# Editing a minibinder against a chemotaxis receptor domain

The target was a chemotaxis methyl-accepting receptor HlyB-like 4HB MCP domain-containing protein from unclassified Planctomycetota.

Target sequence: MSVNEQQRYKIYYKEDEIMAVCKDDINNLKTKLMDARTALVAMLGESDLTKQKECSAKVKSITEETLALFPKWIENAKGTNVEAKLKDLKDAWDIFRNTRDNEVIPNFFAGKVAEAKAVGGGIQKERFAKMSSAVDELLTMT

Starting minibinder: SRRISARMRRILQSMVFAVEEQMEDLLWEMFDLEAEIEETEDEEEKEQLQQAAEEVKEQAEEYKEIKEILQELLAQN

In silico complex, binder last:
């Protein structure tokens, strides 16, 4: 085996080893989900417009960070029992965040506060509980 | 800064998550009470609902204070 073949083999094994998803990655995911949810619920209970906008800006900022990280987490989980679970979680999170960003938040700032709260505390609370349970299962698998 | 083990950091973070879950449940209870107050015409019933909402609000503030303490511990390492 030539030196170049040994280095390619070594690089291949190192890439496999570094593509694993660990508990710290899943805890980071849970932190993102919880922080965005906390900011959203704080927005719904806030009477000051400036503070309401700060809450929604925090939701947007965290969502952008999470969107950037999810493809990396899924790629690092390739070929493991975690991959399918992360893909399913991403699909659920997409439904959740799209409802939050295209219905709940716009309705809130349009003065439809009761409607925003009904969705946020109804189907969205149920969706979040399911995602939180999926994240907790991922913590046991990593 | 002071350092804690990765396991201890994860335990502290798990405590923050639990506190945030309780805080959120209390906030939704408060929102429900506020909606009920708006639908209530009887002044005595309204006053009882207002007292209940204030108690839930105070409890939520206590959980928020606990969360902040835990987050400071996490930030110090």

All structures and binding outcomes here were computed rather than measured, so experiments could tell a different story.

## The aromatic pair at binder positions 28 and 31, and its neighbours

The first variant combined R10Q and W28Y, and predicted binding was weaker than for its parent, the starting design. Binder Arg10 had formed a salt bridge with target Asp24, which neutral glutamine could not replace. Binder Tyr28 kept tryptophan's contacts with target Val41, Leu44, Gly120 and Gly121 but missed Lys117 and Lys125. Either loss could have mattered.

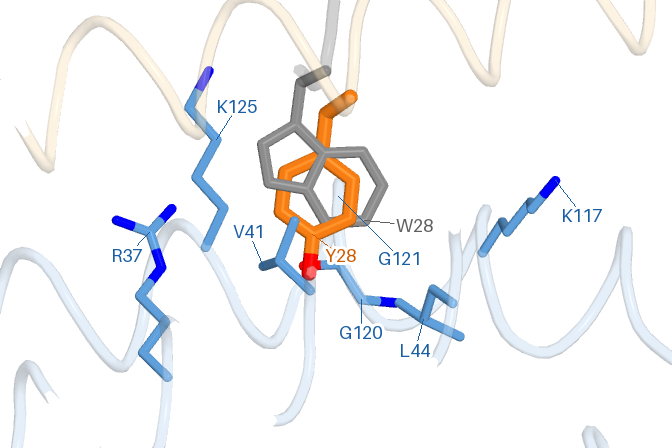
W28Y is shown with the old side chain gray, the new one orange, and target residues including Val41, Leu44 and Lys125 blue. In every panel, a dashed line is a polar contact in that particular model; the text counts only contacts that most of the models share.

With R10Q, W28Y and K67Y together, computed binding went down. Tyr67, on the binder's second helix, rested against target Thr38, and binder Tyr28 hydrogen-bonded to target Arg37 and the Gly120 and Gly121 backbone. These gains apparently did not offset the losses, which included salt bridges to target Asp24 and Lys125.

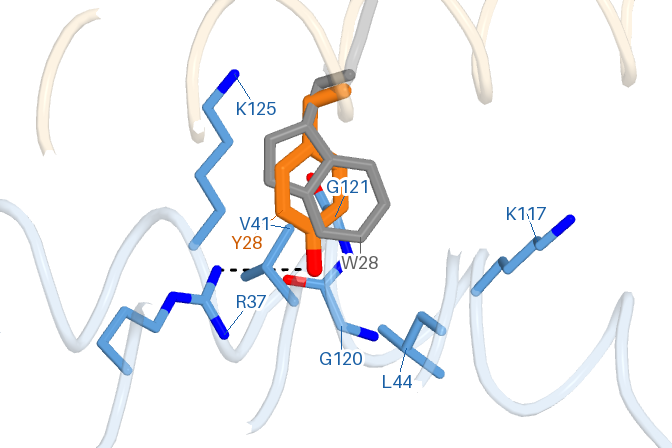
W28Y is shown beside target Arg37, Gly120 and Gly121.

The E20K and F31W variant was inferior by the score. Binder Lys20 turned a like-charge pairing with target Asp35 into a salt bridge, and binder Trp31 kept all of phenylalanine's partners. However, binder Glu24 lost its packing and salt bridge with target Arg37, a possible cost away from the edited sites.

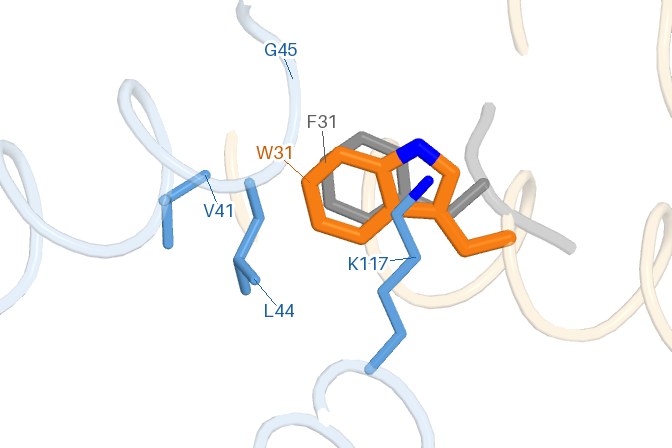
F31W is shown with target Val41, Leu44, Gly45 and Lys117.

Pairing E21M with W28Y made predicted binding much weaker. Binder Met21 reached target Met34 and Phe128, where glutamate had only grazed the surface, while binder Tyr28 again missed target Lys117 and Lys125. The contacts did not explain so large a drop.

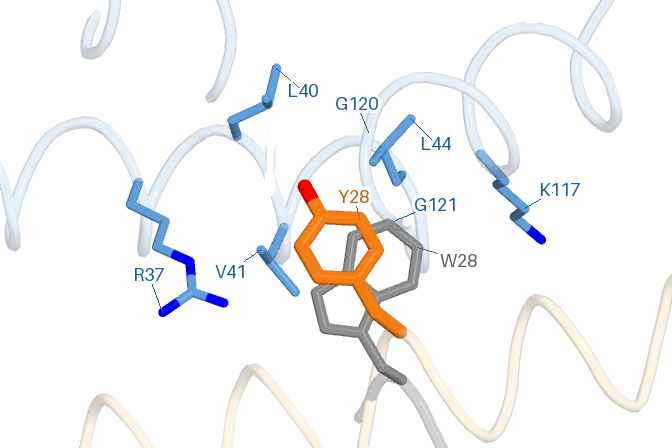
W28Y is shown near target Val41, Leu44, Gly120 and Gly121.

E20Q, E21Q and E24D sent computed binding sharply down. The binder's shorter Asp24 hydrogen-bonded to target Thr38 but gave up the Arg37 salt bridge and Val41 contact. This suggested that reach mattered as well as charge, although two neighbouring acids were neutralised at the same time.

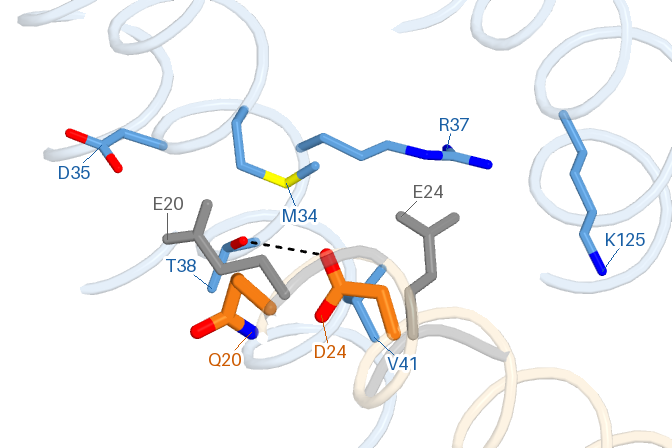
E20Q and E24D are shown with target Met34, Arg37, Thr38 and Val41.

The variant carrying E21M and F31W was expected to be a much weaker binder. Its Met21 lay against target Met34 and Arg37, and its Trp31 retained the old contacts. Binder Phe17 and Leu27 lost target Thr31 and Val41, respectively. Both Met21 variants thus fared badly despite added packing, though neither isolated that edit.

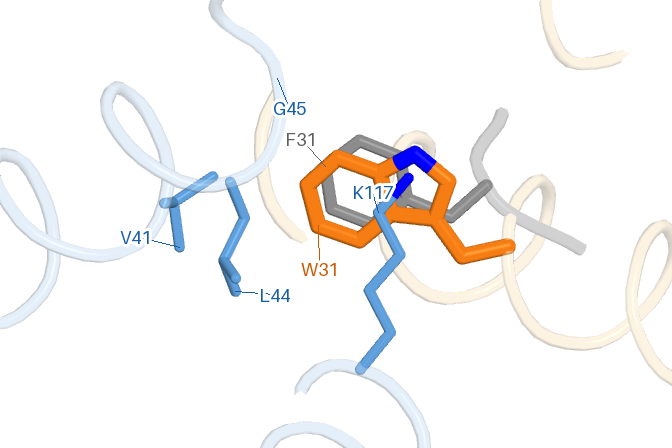
F31W is shown against target Val41, Leu44, Gly45 and Lys117.

Predicted binding was also far weaker with E24Q, L27W and F31R. Binder Trp27 spread over target Thr38, Val41 and Ala42, but binder Gln24 could not form a salt bridge with target Arg37. Binder Arg31 replaced an aromatic ring with a positive charge beside target Lys117, probably introducing repulsion.

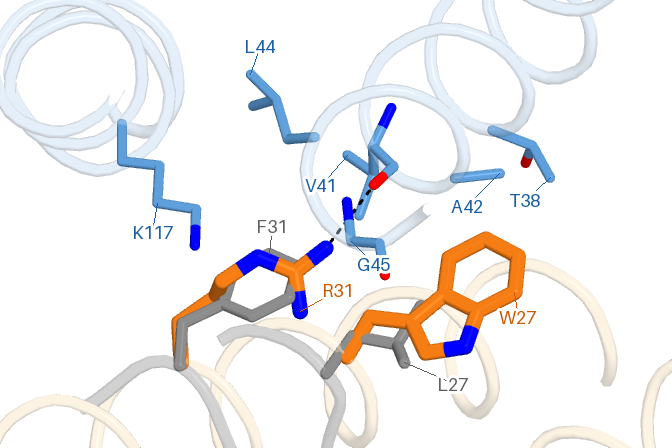
F31R and L27W are shown with target Val41, Ala42, Leu44 and Lys117.

With Q13E, E20N and W28F, computed binding went up, and this variant became the parent. Binder Asn20 removed the negative charge near target Asp35 and hydrogen-bonded to target Thr38. Binder Phe28 still covered target Val41, Leu44, Gly120 and Gly121, where the glycines' lack of side chains lets a flat ring approach the backbone. Binder Glu13 only brushed target Asn27. Relief of repulsion was a plausible cause, but the edits were not separated.

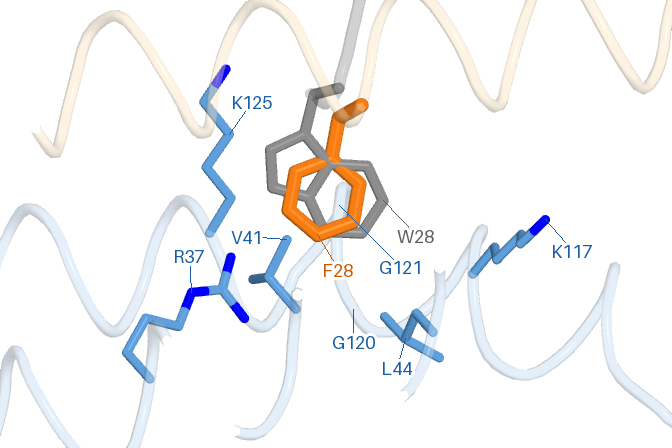
W28F is shown among target Arg37, Val41, Leu44, Gly120 and Gly121.

## Along the target helix from Asp24 to Gly45

R10F with F31V was far inferior to the new parent by the score. The edits removed the arginine paired with target Asp24 and the ring covering target Leu44, Gly45 and Lys117. Valine may have been too small for that patch, but the binder could not be placed reliably enough to tell.

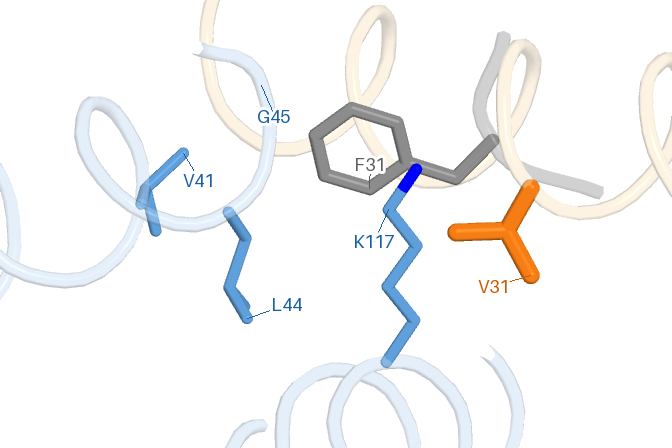
F31V is shown with target Val41, Leu44, Gly45 and Lys117.

F17I and D25R weakened predicted binding. Binder Ile17 held on to target Lys30 and Met34 but lost Thr31. Binder Asp25 had paired with target Lys125, whereas arginine found no lasting partner, as might be expected of a positive residue facing a basic surface.

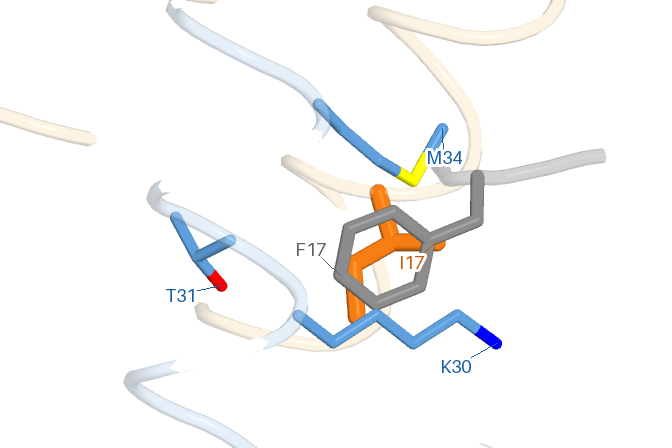
F17I is shown beside target Lys30, Thr31 and Met34.

Computed binding fell steeply with R10S, F17L and K67L. Binder Ser10 lost the bridge to target Asp24, and binder Leu67 lost even lysine's faint contacts. Of phenylalanine's partners, binder Leu17 kept only target Met34. Both replacements at 17 therefore hinted that a broad ring covered this site better than a branched chain.

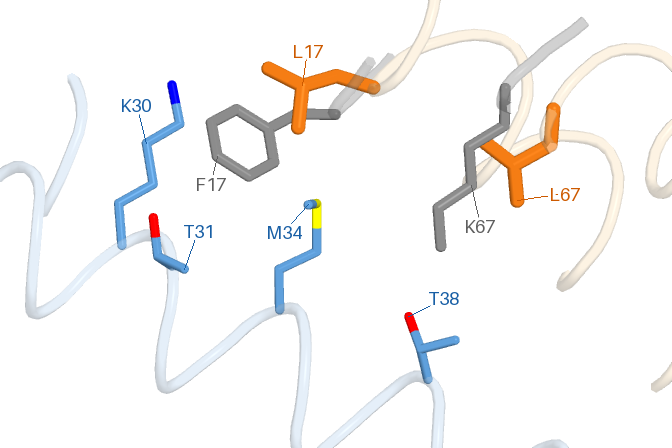
F17L and K67L are shown with target Lys30, Thr31, Met34 and Thr38.

The N20A, E24H and F31R variant was expected to be a far weaker binder. In the parent, binder Asn20 and Glu24 had both hydrogen-bonded to target Thr38, and binder Phe31 had lain against target Lys117. Disturbing both regions may have been too much, but the modelled placement was too uncertain to read new contacts.

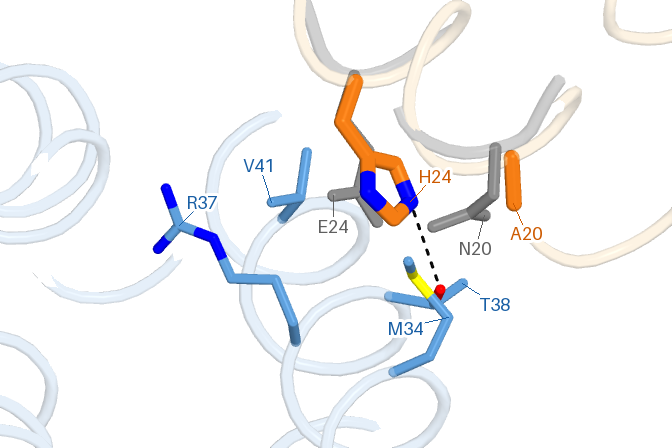
E24H and N20A are shown near target Met34, Arg37, Thr38 and Val41.

E24M, D25Y and L27M lowered computed binding. Binder Met24 traded the hydrogen bond to target Thr38 for wider packing, and binder Met27 touched target Val41 as leucine had. Binder Tyr25 lost the salt bridge to target Lys125, and the bridge to target Asp24 also disappeared. Extra hydrophobic contact seemed a poor substitute for these polar pairings.

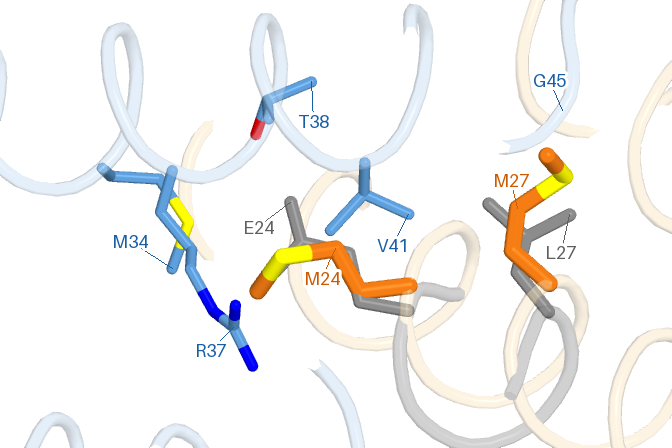
E24M and L27M are shown with target Met34, Arg37, Thr38 and Val41.

## Target Asp35, Arg37 and the flanking patches

N20K and F31W made predicted binding stronger, and both were carried into the next parent. Binder Lys20 formed a salt bridge with target Asp35 while lying along Met34, and the binder's larger Trp31 added target Val41 to its contacts. Binder Phe17 gained target Phe128 and Ser132, although binder Arg10 lost its salt bridge.

The same Lys20 and Trp31 had lowered computed binding in the starting design, which had Gln13 and Trp28. There, binder Glu24 lost its bridge to target Arg37; here that bridge was present. Perhaps the smaller Phe28 accommodated the pair better.

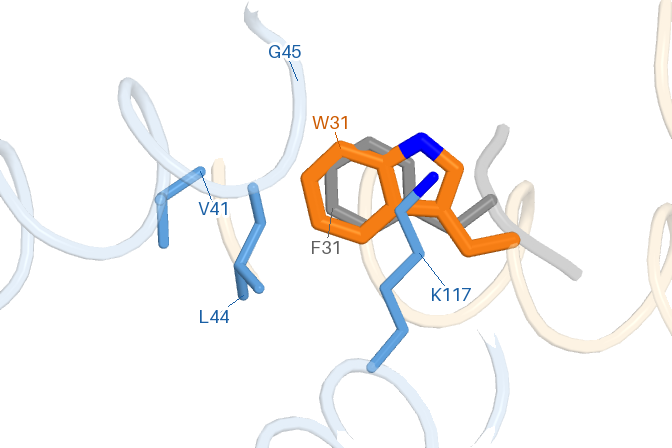
F31W is shown beside target Val41, Leu44, Gly45 and Lys117.

S14D with W31H was far inferior to this parent by the score. Binder Asp14 gained a salt bridge to target Lys30, but binder His31 kept only target Lys117, and binder Asp25 lost its bridge to target Arg37. Histidine was probably too small and polar to cover the target's Val41 and Leu44 patch.

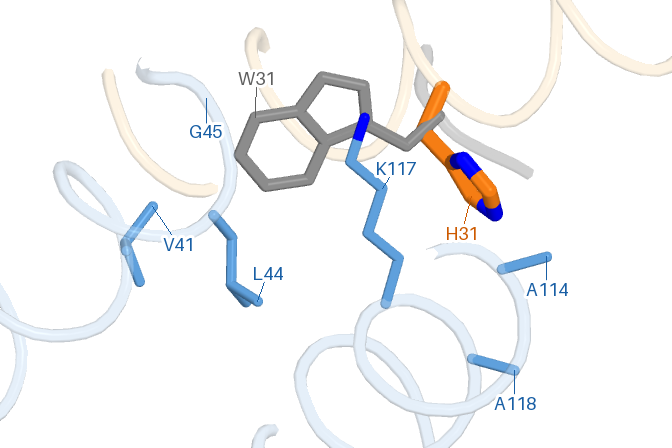
W31H is shown with target Val41, Leu44, Gly45 and Lys117.

After K20N, E24A and D25K, predicted binding was much weaker. Binder Asn20 still hydrogen-bonded to target Asp35, but both acidic side chains that had paired with target Arg37 were gone, and the binder shifted position. Since an earlier parent had carried Asn20, losing the acids was the likelier main cause.

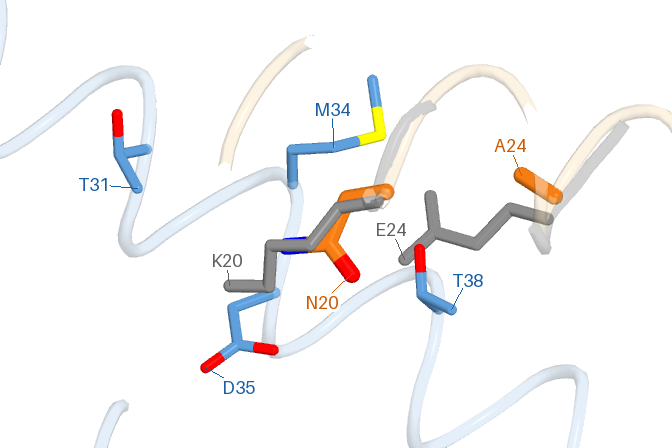
K20N and E24A are shown near target Met34, Asp35 and Thr38, with the old binder overlaid on the new pose.

E21R plus F28L drove computed binding far down. Binder residue 21 lost its backbone hydrogen bond to target Arg37 and its contact with Phe128. Binder Leu28 still touched target Gly120 and Gly121 but no longer Val41 or Leu44, suggesting that a ring was needed to span both target helices.

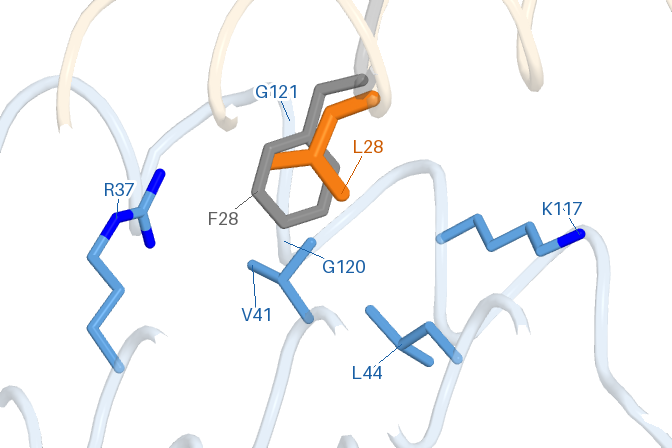
F28L is shown with target Val41, Leu44, Gly120 and Gly121.

R10Q and E21K left predicted binding essentially unchanged, so the parent was kept. Binder Arg10 was by then only skimming the target, as was its replacement. Binder Lys21 lost the backbone hydrogen bond to target Arg37 but kept Phe128 and added Ala129, possibly an even trade.

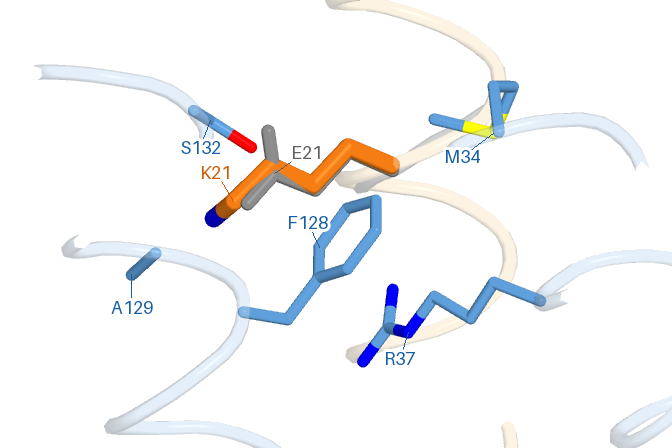
E21K is shown near target Arg37, Phe128 and Ala129.

## What the interface wants from a binder

The best design carried Q13E, E20K, W28F and F31W relative to the start. It was expected to be a stronger binder, and its interface was modelled with confidence.

Final sequence: SRRISARMRRILESMVFAVKEQMEDLLFEMWDLEAEIEETEDEEEKEQLQQAAEEVKEQAEEYKEIKEILQELLAQN

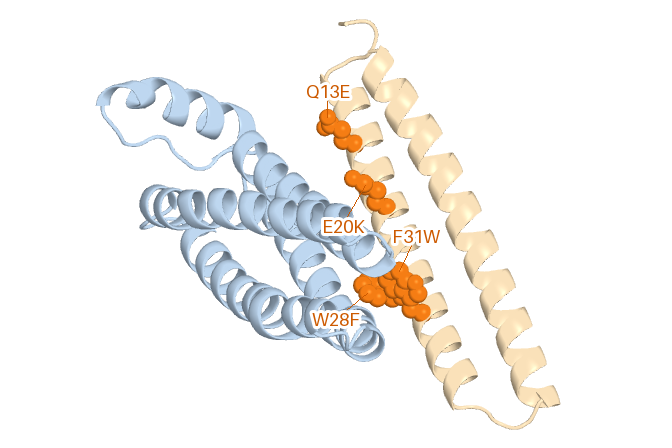
The whole final complex is shown with the target pale blue, the binder pale orange, and side chains that differ from the start as orange spheres.

Every variant combined edits, so single-position preferences remained inferences. The predictions favored a binder helix with aromatic residues flanking a charged centre. On one side, binder Phe17 covered target Lys30, Met34, Phe128 and Ser132. On the other, binder Phe28 and Trp31 shared target Val41 and Leu44. Between them, binder Lys20 paired with target Asp35, while binder Glu24 and Asp25 both engaged target Arg37. Lys20 and Trp31 were favored together only in the background containing Glu13 and Phe28.

Binder position 21, beside target Phe128, accepted glutamate or lysine, and position 10 appeared tolerant in the final background. The predictions disfavored variants that shortened or neutralised binder Glu24, removed the acid at 25, put aliphatic residues at 17 or 28, or placed valine, histidine or arginine at 31. Variants with tyrosine at 28, or methionine or arginine at 21, were disfavored too.